The target is Glyoxalase/Bleomycin resistance-like N-terminal domain-containing protein.

Target sequence: MPRVSHFDIPVDDPARAQKFYEEVFDWKFDKWDGPMDYWLVKTGDDEPGINGGLSKRIPGQMGITNTINVPSVDEFTKKVIEKGGQLIVPKIAISKIGWFAQCMDTEGNAFGIIEMNEKAE

Starting minibinder sequence: GAAELRQLALEAMIGAANLIIAGYLDRKRERRERGRPWSDDEDDAAIAELYRAVKRAFERLAEEFLPQIEEAEREERRRQ

Structure prediction before any mutation:
């Protein structure tokens, strides 16, 4: 059952944006301790919902980018193309976590698809 | 636990990919706006570079997260 499972918010000022979402919605932010300025966004613990990420905007990022869980990146990549979308980044392994691809819909919006799989090589 | 660490790793990797892809889309848009869109060959080269950059980012992130996930899995087995 494909559903959106992740969103990415591009922002011009990470501190300002984090304060806004924390004060309005009580969202929590954890700065990822890695090579890129990226914050993990937790929107809840015990309720239905999804979590996401927040990062400094790169020019051209106009809005929030969704990532959709799919049962098969191979199958859904074919469906995206058949239905008039585009494949931007072909299936790529996230070692021992899953498979990812980046697509564009018929409207020019980028979105991701992800298949969870501990056997991804 | 391990499930939470896997989700965290996944979210970081998706974010990294999105940032790298956004850079590609921005460069493509700039070329078009200046009246010098990429030829098919140039776009193919840019996509190949994009793929490699995302793959390298995933490899670096995996190096960071996998040991933590494996330790969490061992700990969970001891408790069961």
């Amino acid at each position: 059952m494909p559903r959106v499972s992740h969103f990415d918010i591009p922002v011009d000022d990470p501190a300002r944006a984090q304060k806004f979402y924390e004060e309005v919605f009580d969202w929590k932010f954890d700065k990822w301790d890695g090579p890129m300025d990226y914050w993990l966004v937790k929107t809840g613990d015990d309720e239905p919902g999804i979590n996401g990420g927040l990062s400094k905007r790169i020019p051209g990022q106009m809005g929030i980018t969704n990532t959709i869980n799919v049962p098969s990146v191979d199958e859904f990549t074919k469906k995206v193309i058949e239905k008039g979308g585009q494949l931007i980044v072909p299936k790529i392994a996230i070692s021992k976590i899953g498979w990812f691809a980046q697509c564009m819909d018929t409207e020019g919006n980028a979105f991701g698809i992800i298949e969870m799989n501990e056997k991804a090589e | 636990g391990a499930a939470e660490l896997r989700q965290l790793a996944l979210e970081a990797m998706i974010g990294a990919a999105n940032l790298i892809i956004a850079g590609y889309l921005d460069r493509k848009r700039e070329r078009r706006e200046r009246g010098r869109p990429w030829s098919d060959d140039e776009d193919d080269a840019a996509i190949a570079e994009l793929y490699r950059a995302v793959k390298r980012a995933f490899e670096r992130l995996a190096e960071e997260f996998l040991p933590q996930i494996e330790e969490a899995e061992r700990e969970e087995r001891r408790r069961q």

All structures and binding effects described here are computed predictions, not laboratory measurements.

## Mutant 1: A9->I

Versus the incumbent, which is the starting design, A9->I in the binder is predicted to bind about equally well. A9, on helix 1, only grazes target I97, whereas isoleucine packs against it. That added hydrophobic contact appears insufficient by itself, and the mutation is not kept.

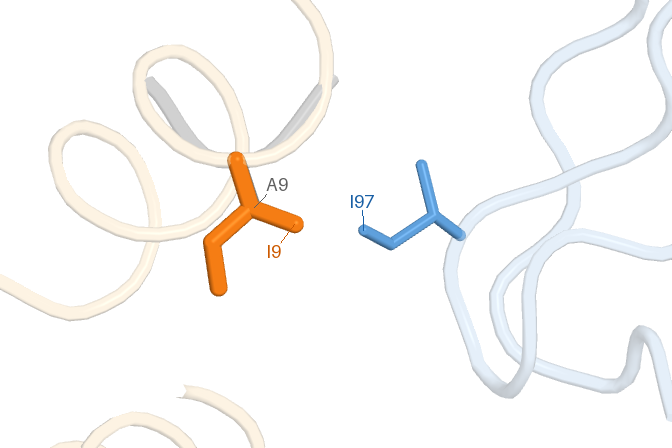
A9->I beside target I97, with the old side chain in gray, the new one in orange and the target in blue. These views use one predicted model apiece and draw its polar contacts as dashes; the text follows the consensus of the predictions, so the two can differ.

## Mutant 2: A9->Y

With A9->Y, the binder is predicted to hold the target more avidly. Where alanine hardly reaches target I97, tyrosine lies against both I94 and I97 and hydrogen-bonds to the backbone of S95. A ring with a polar tip plausibly suits this patch, where hydrophobic side chains flank an accessible backbone. This mutant becomes the incumbent.

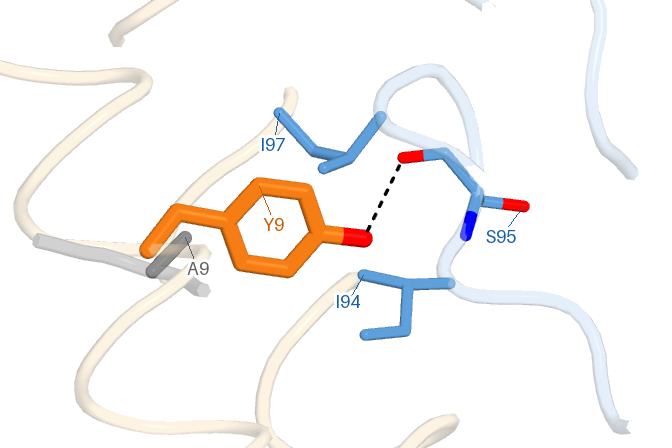
A9->Y with target I94, S95 and I97.

## Mutant 3: Y9->F

Y9->F in the binder is expected to lower affinity for the target. Phenylalanine preserves the packing against target I94 and I97 but has no hydroxyl to offer the S95 backbone. This suggests that the hydrogen bond contributes in this background, and Y9 stays.

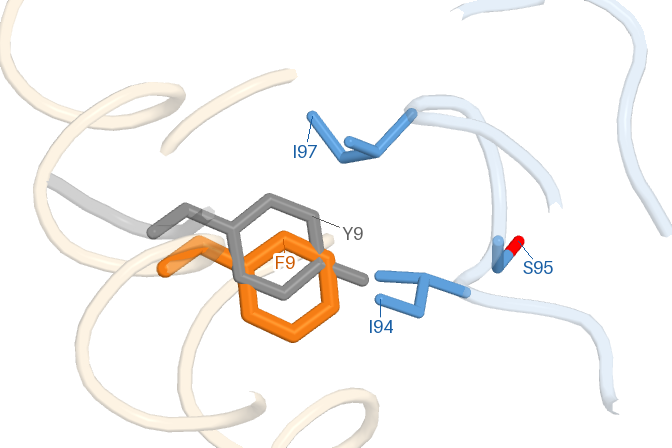
Y9->F with target I94, S95 and I97.

## Mutant 4: Y51->H

Against the incumbent, Y51->H binds about as well in the predictions. Y51, on binder helix 2, rests on target P90 and I92 and hydrogen-bonds to the K91 backbone. The smaller histidine retains only the P90 contact, so the other interactions seem dispensable here. The incumbent keeps Y51.

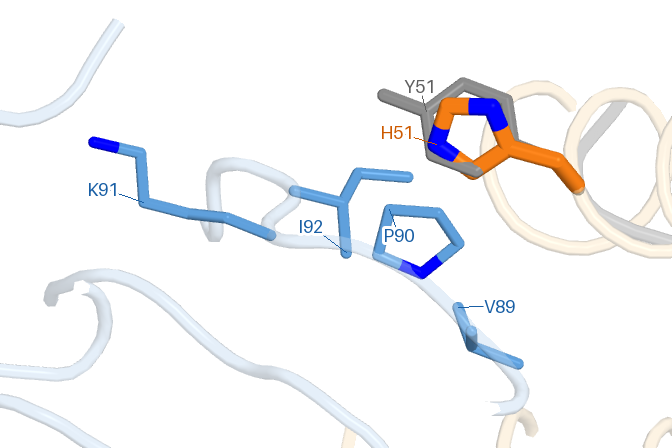
Y51->H with target V89, P90, K91 and I92.

## Mutant 5: R29->S

With R29->S, the binder is expected to engage the target much as before. R29, on helix 1, just brushes target loop residues P59 and G60, and serine makes no lasting contact. There is apparently little to lose at this edge of the interface. The mutation is not carried forward.

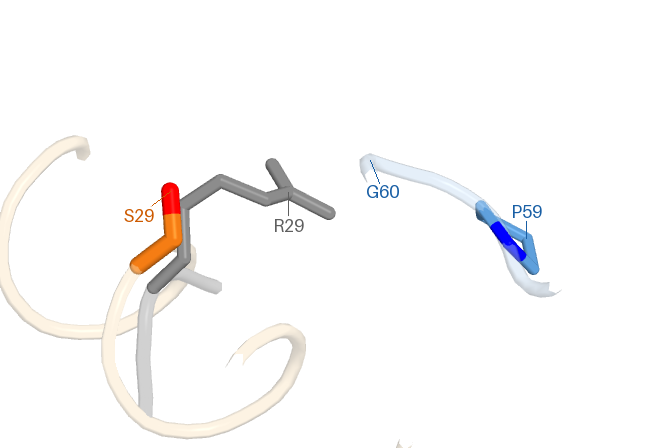
R29->S with target P59 and G60.

## Mutant 6: Y9->R

Y9->R in the binder is expected to reduce affinity for the target. Arginine still hydrogen-bonds to the backbone of target S95 and packs against I97, but gives up tyrosine's contact with I94. The hydrogen bond alone thus seems insufficient, and a flexible, charged chain is probably a poorer match than a ring for the two isoleucines. Y9 remains.

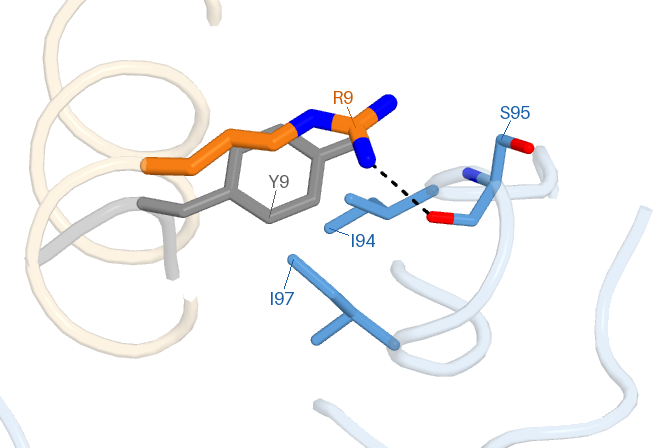
Y9->R with target I94, S95 and I97.

## Mutant 7: D26->Q

Compared with the incumbent, D26->Q is computed to bind about equally well. D26, on binder helix 1, sits against I58 and P59 in a target loop, while glutamine touches only P59. Neither the negative charge nor the I58 contact looks essential. The incumbent is unchanged.

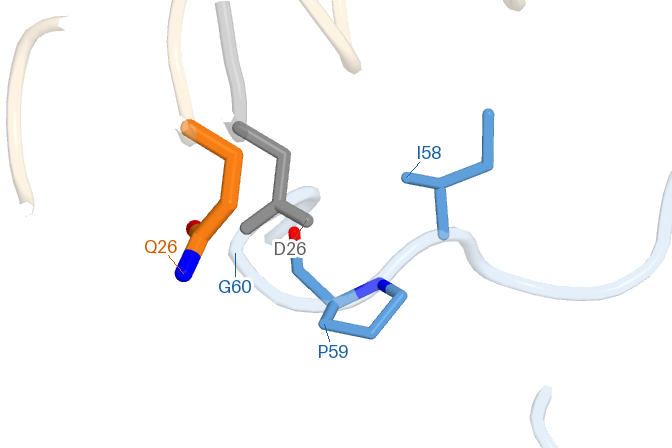
D26->Q with target I58, P59 and G60.

## Mutant 8: L66->F

With L66->F, the binder is predicted to hold the target less avidly. L66, on helix 2, leans on target K96, and phenylalanine extends the contact to S95. Meanwhile, binder Y9 loses its hydrogen bond to the backbone of that same serine. The bulkier ring may disturb the way this loop meets Y9, so the added contact comes at a cost. L66 is retained.

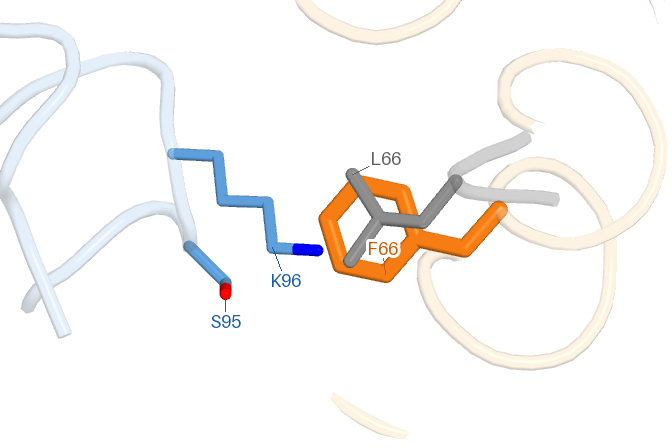
L66->F with target S95 and K96.

## Mutant 9: D26->E

D26->E in the binder is expected to leave affinity for the target essentially intact. Glutamate preserves the charge but, like glutamine, contacts target P59 and lets go of I58. The position seems indifferent among these polar side chains, and D26 stays.

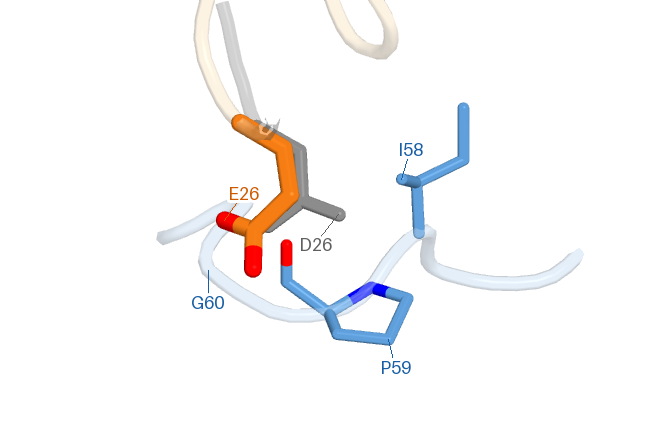
D26->E with target I58, P59 and G60.

## Mutant 10: I47->R

Versus the incumbent, I47->R is predicted to bind better. I47, on binder helix 2, scarcely reaches target I88, whereas arginine hydrogen-bonds to the backbone of L87 in the same strand. Its length and polar tip may help it engage a strand that the shorter isoleucine largely misses. The new incumbent carries Y9 and R47.

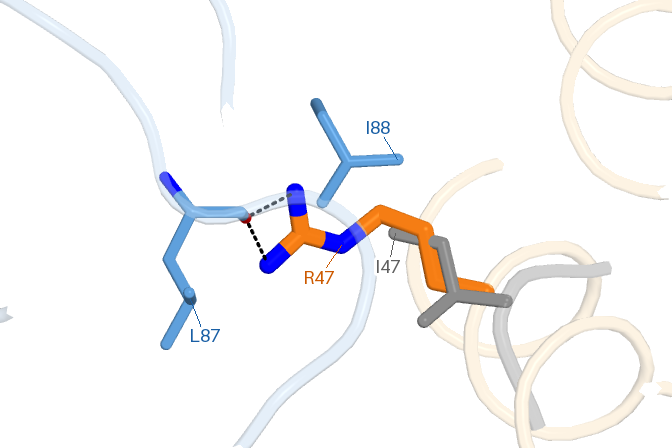
I47->R with target L87 and I88.

## Mutant 11: E11->M

With E11->M, modelled binding is much the same as before. E11, on binder helix 1, packs against target H6 and hydrogen-bonds through its backbone to Y38. Methionine keeps both interactions and adds contact with target L40 and G52. The contacts do not explain why the extra packing brings no gain, and E11 is kept.

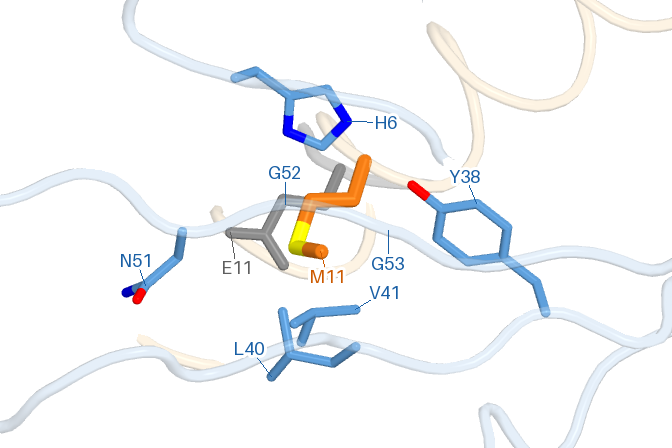
E11->M with nearby target residues, including H6, Y38, L40 and G52.

## Mutant 12: Y9->F alongside R47

Y9->F, now in a binder carrying R47, is expected to leave affinity roughly unchanged. Phenylalanine loses the hydrogen bond to target S95 and the packing against I94, and only skims I97. Elsewhere, binder L10 gains contact with target I114, and binder V54 with target I92.

Those gains may offset the local loss. Since the same mutation is unfavorable in mutant 3, the hydroxyl's value appears to depend on context, or to be only loosely resolved by the predictions. The incumbent keeps Y9.

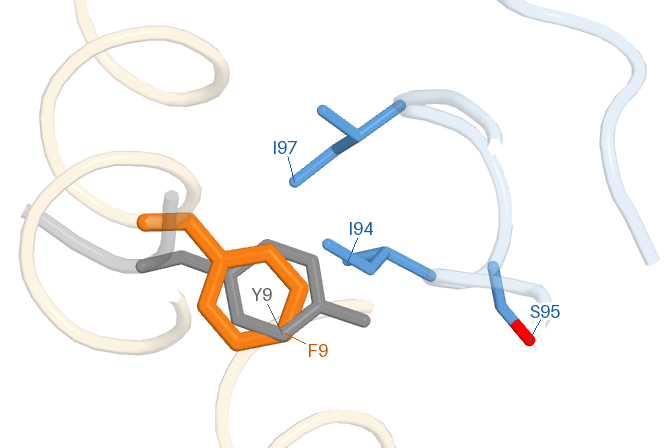
Y9->F with target I94, S95 and I97.

## Mutant 13: R47->K

Relative to the incumbent, R47->K in the binder is predicted to bind about as well. Lysine lacks arginine's hydrogen bond to the target L87 backbone and makes only glancing contact with L87 and I88. That bond is therefore unlikely to be the whole reason for arginine's advantage over isoleucine. Length or positive charge, which lysine shares, may matter more. R47 stays.

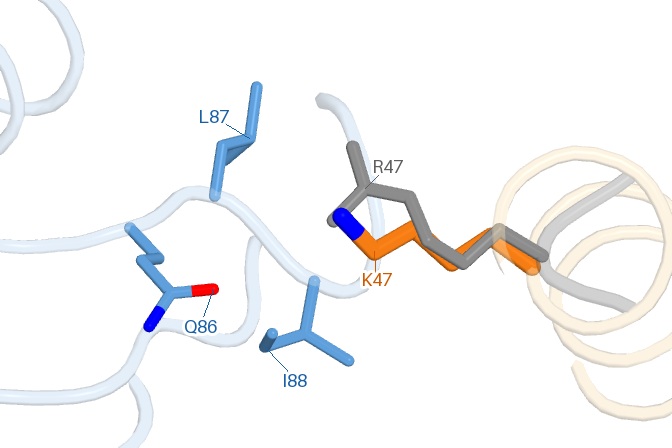
R47->K with target Q86, L87 and I88.

## Mutant 14: L66->Q

With L66->Q, the binder is expected to hold the target about as firmly as before. Glutamine lies against target K96 as leucine does, although binder R6 loses a hydrogen bond to the K96 backbone. Taken with the phenylalanine result, this suggests that position 66 tolerates polarity more readily than aromatic bulk. L66 remains.

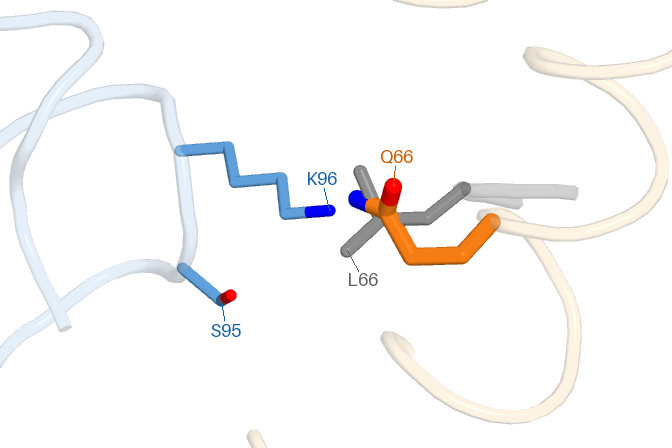
L66->Q with target S95 and K96.

## Mutant 15: Y51->F

Y51->F in the binder is expected to preserve affinity for the target. In this incumbent, Y51 contacts target P90 and I92 without a hydrogen bond to K91. Phenylalanine holds both contacts and adds V89. As with histidine, the tyrosine hydroxyl appears unnecessary, but the mutation offers no clear advantage and is not adopted.

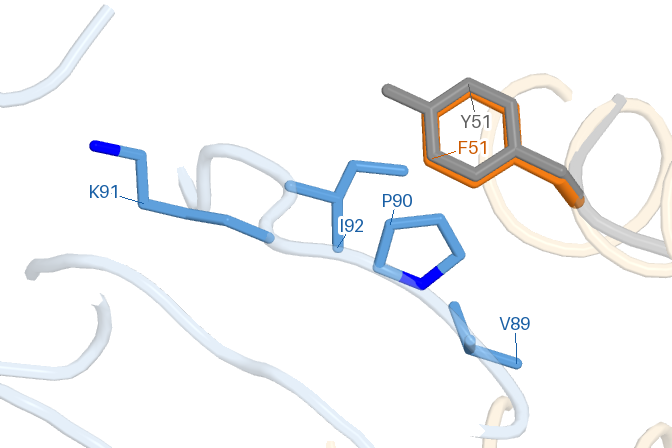
Y51->F with target V89, P90, K91 and I92.

## Mutant 16: A12->I

Versus the incumbent, A12->I is computed to bind better. Both residues, on binder helix 1, pack against target W32, and the larger isoleucine plausibly covers the indole ring more fully. Binder R47 loses its hydrogen bond to the target L87 backbone, another hint that this bond is not critical. I12 joins Y9 and R47 in the incumbent.

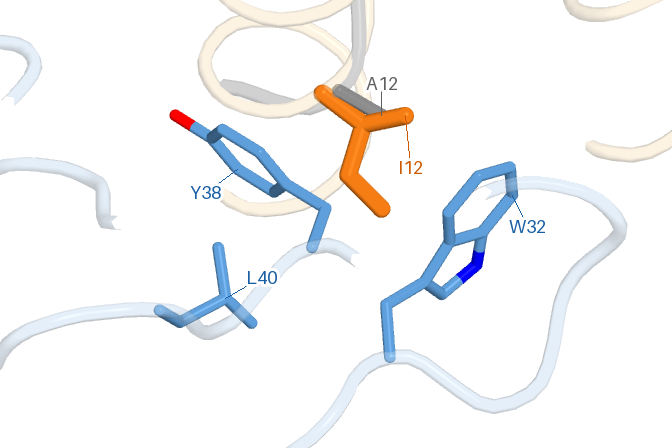
A12->I with target W32, Y38 and L40.

## Mutant 17: M13->A

With M13->A, the binder is predicted to bind the target more avidly. Methionine and alanine at this helix 1 position both touch target I94, so the contacts do not account for the gain. Alanine may relieve crowding near binder Y9, and it favors a helix while having no flexible side chain to immobilize. The mutation is kept.

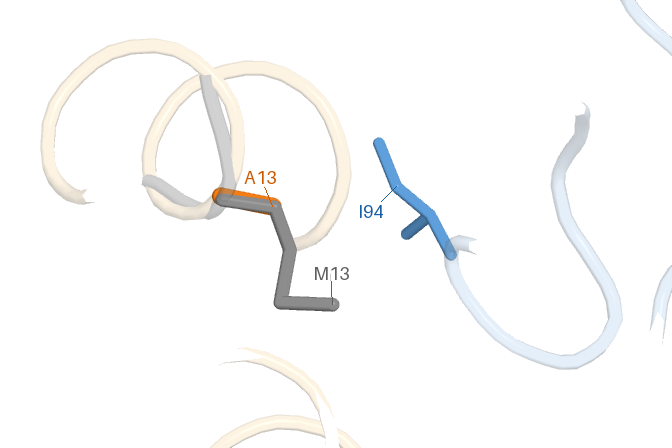
M13->A with target I94.

## The resulting design and what the target favors

The best design overall combines A9->Y, A12->I, M13->A and I47->R, and is predicted to bind far better than the start, with a confidently modelled interface.

Final sequence: GAAELRQLYLEIAIGAANLIIAGYLDRKRERRERGRPWSDDEDDAARAELYRAVKRAFERLAEEFLPQIEEAEREERRRQ

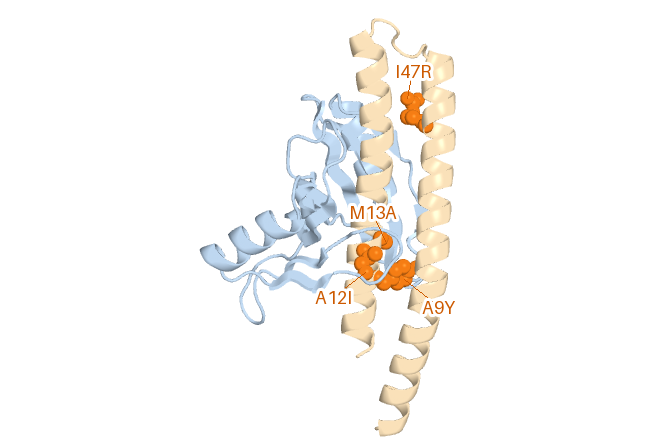
The whole final complex, with the target in pale blue, the binder in pale orange and the side chains that differ from the start as orange spheres.

The predictions favor a largely hydrophobic face built from two helices. On helix 1, binder L10 meets target I97, I114 and M116, binder I14 meets H6, T67 and F100, and binder L19 meets M36 and S55. Binder N18 supplies hydrogen bonds to target D8 and Q102. On helix 2, binder L50, V54 and F58 line the target stretch from V89 to I94. None of these binder positions is mutated here, so their importance is inferred from the modelled structure alone.

Among the tested binder positions, the predictions favor tyrosine at 9, where it spans target I94 and I97 and reaches the S95 backbone. They also prefer a larger aliphatic residue at 12, which contacts target W32 and L40 in the final design, a small residue at 13 against target I94, and a long, basic side chain at 47 beside target I88.

Binder positions 11, 26, 29 and 51 accept the replacements tried with little predicted effect, as does 66 with glutamine. The predictions argue against arginine at 9 and phenylalanine at 66, while phenylalanine at 9 is neutral at best. Extra contact alone does not reliably improve predicted binding, so any added bulk is worth checking for its effect on neighboring interactions, particularly around target S95 and K96.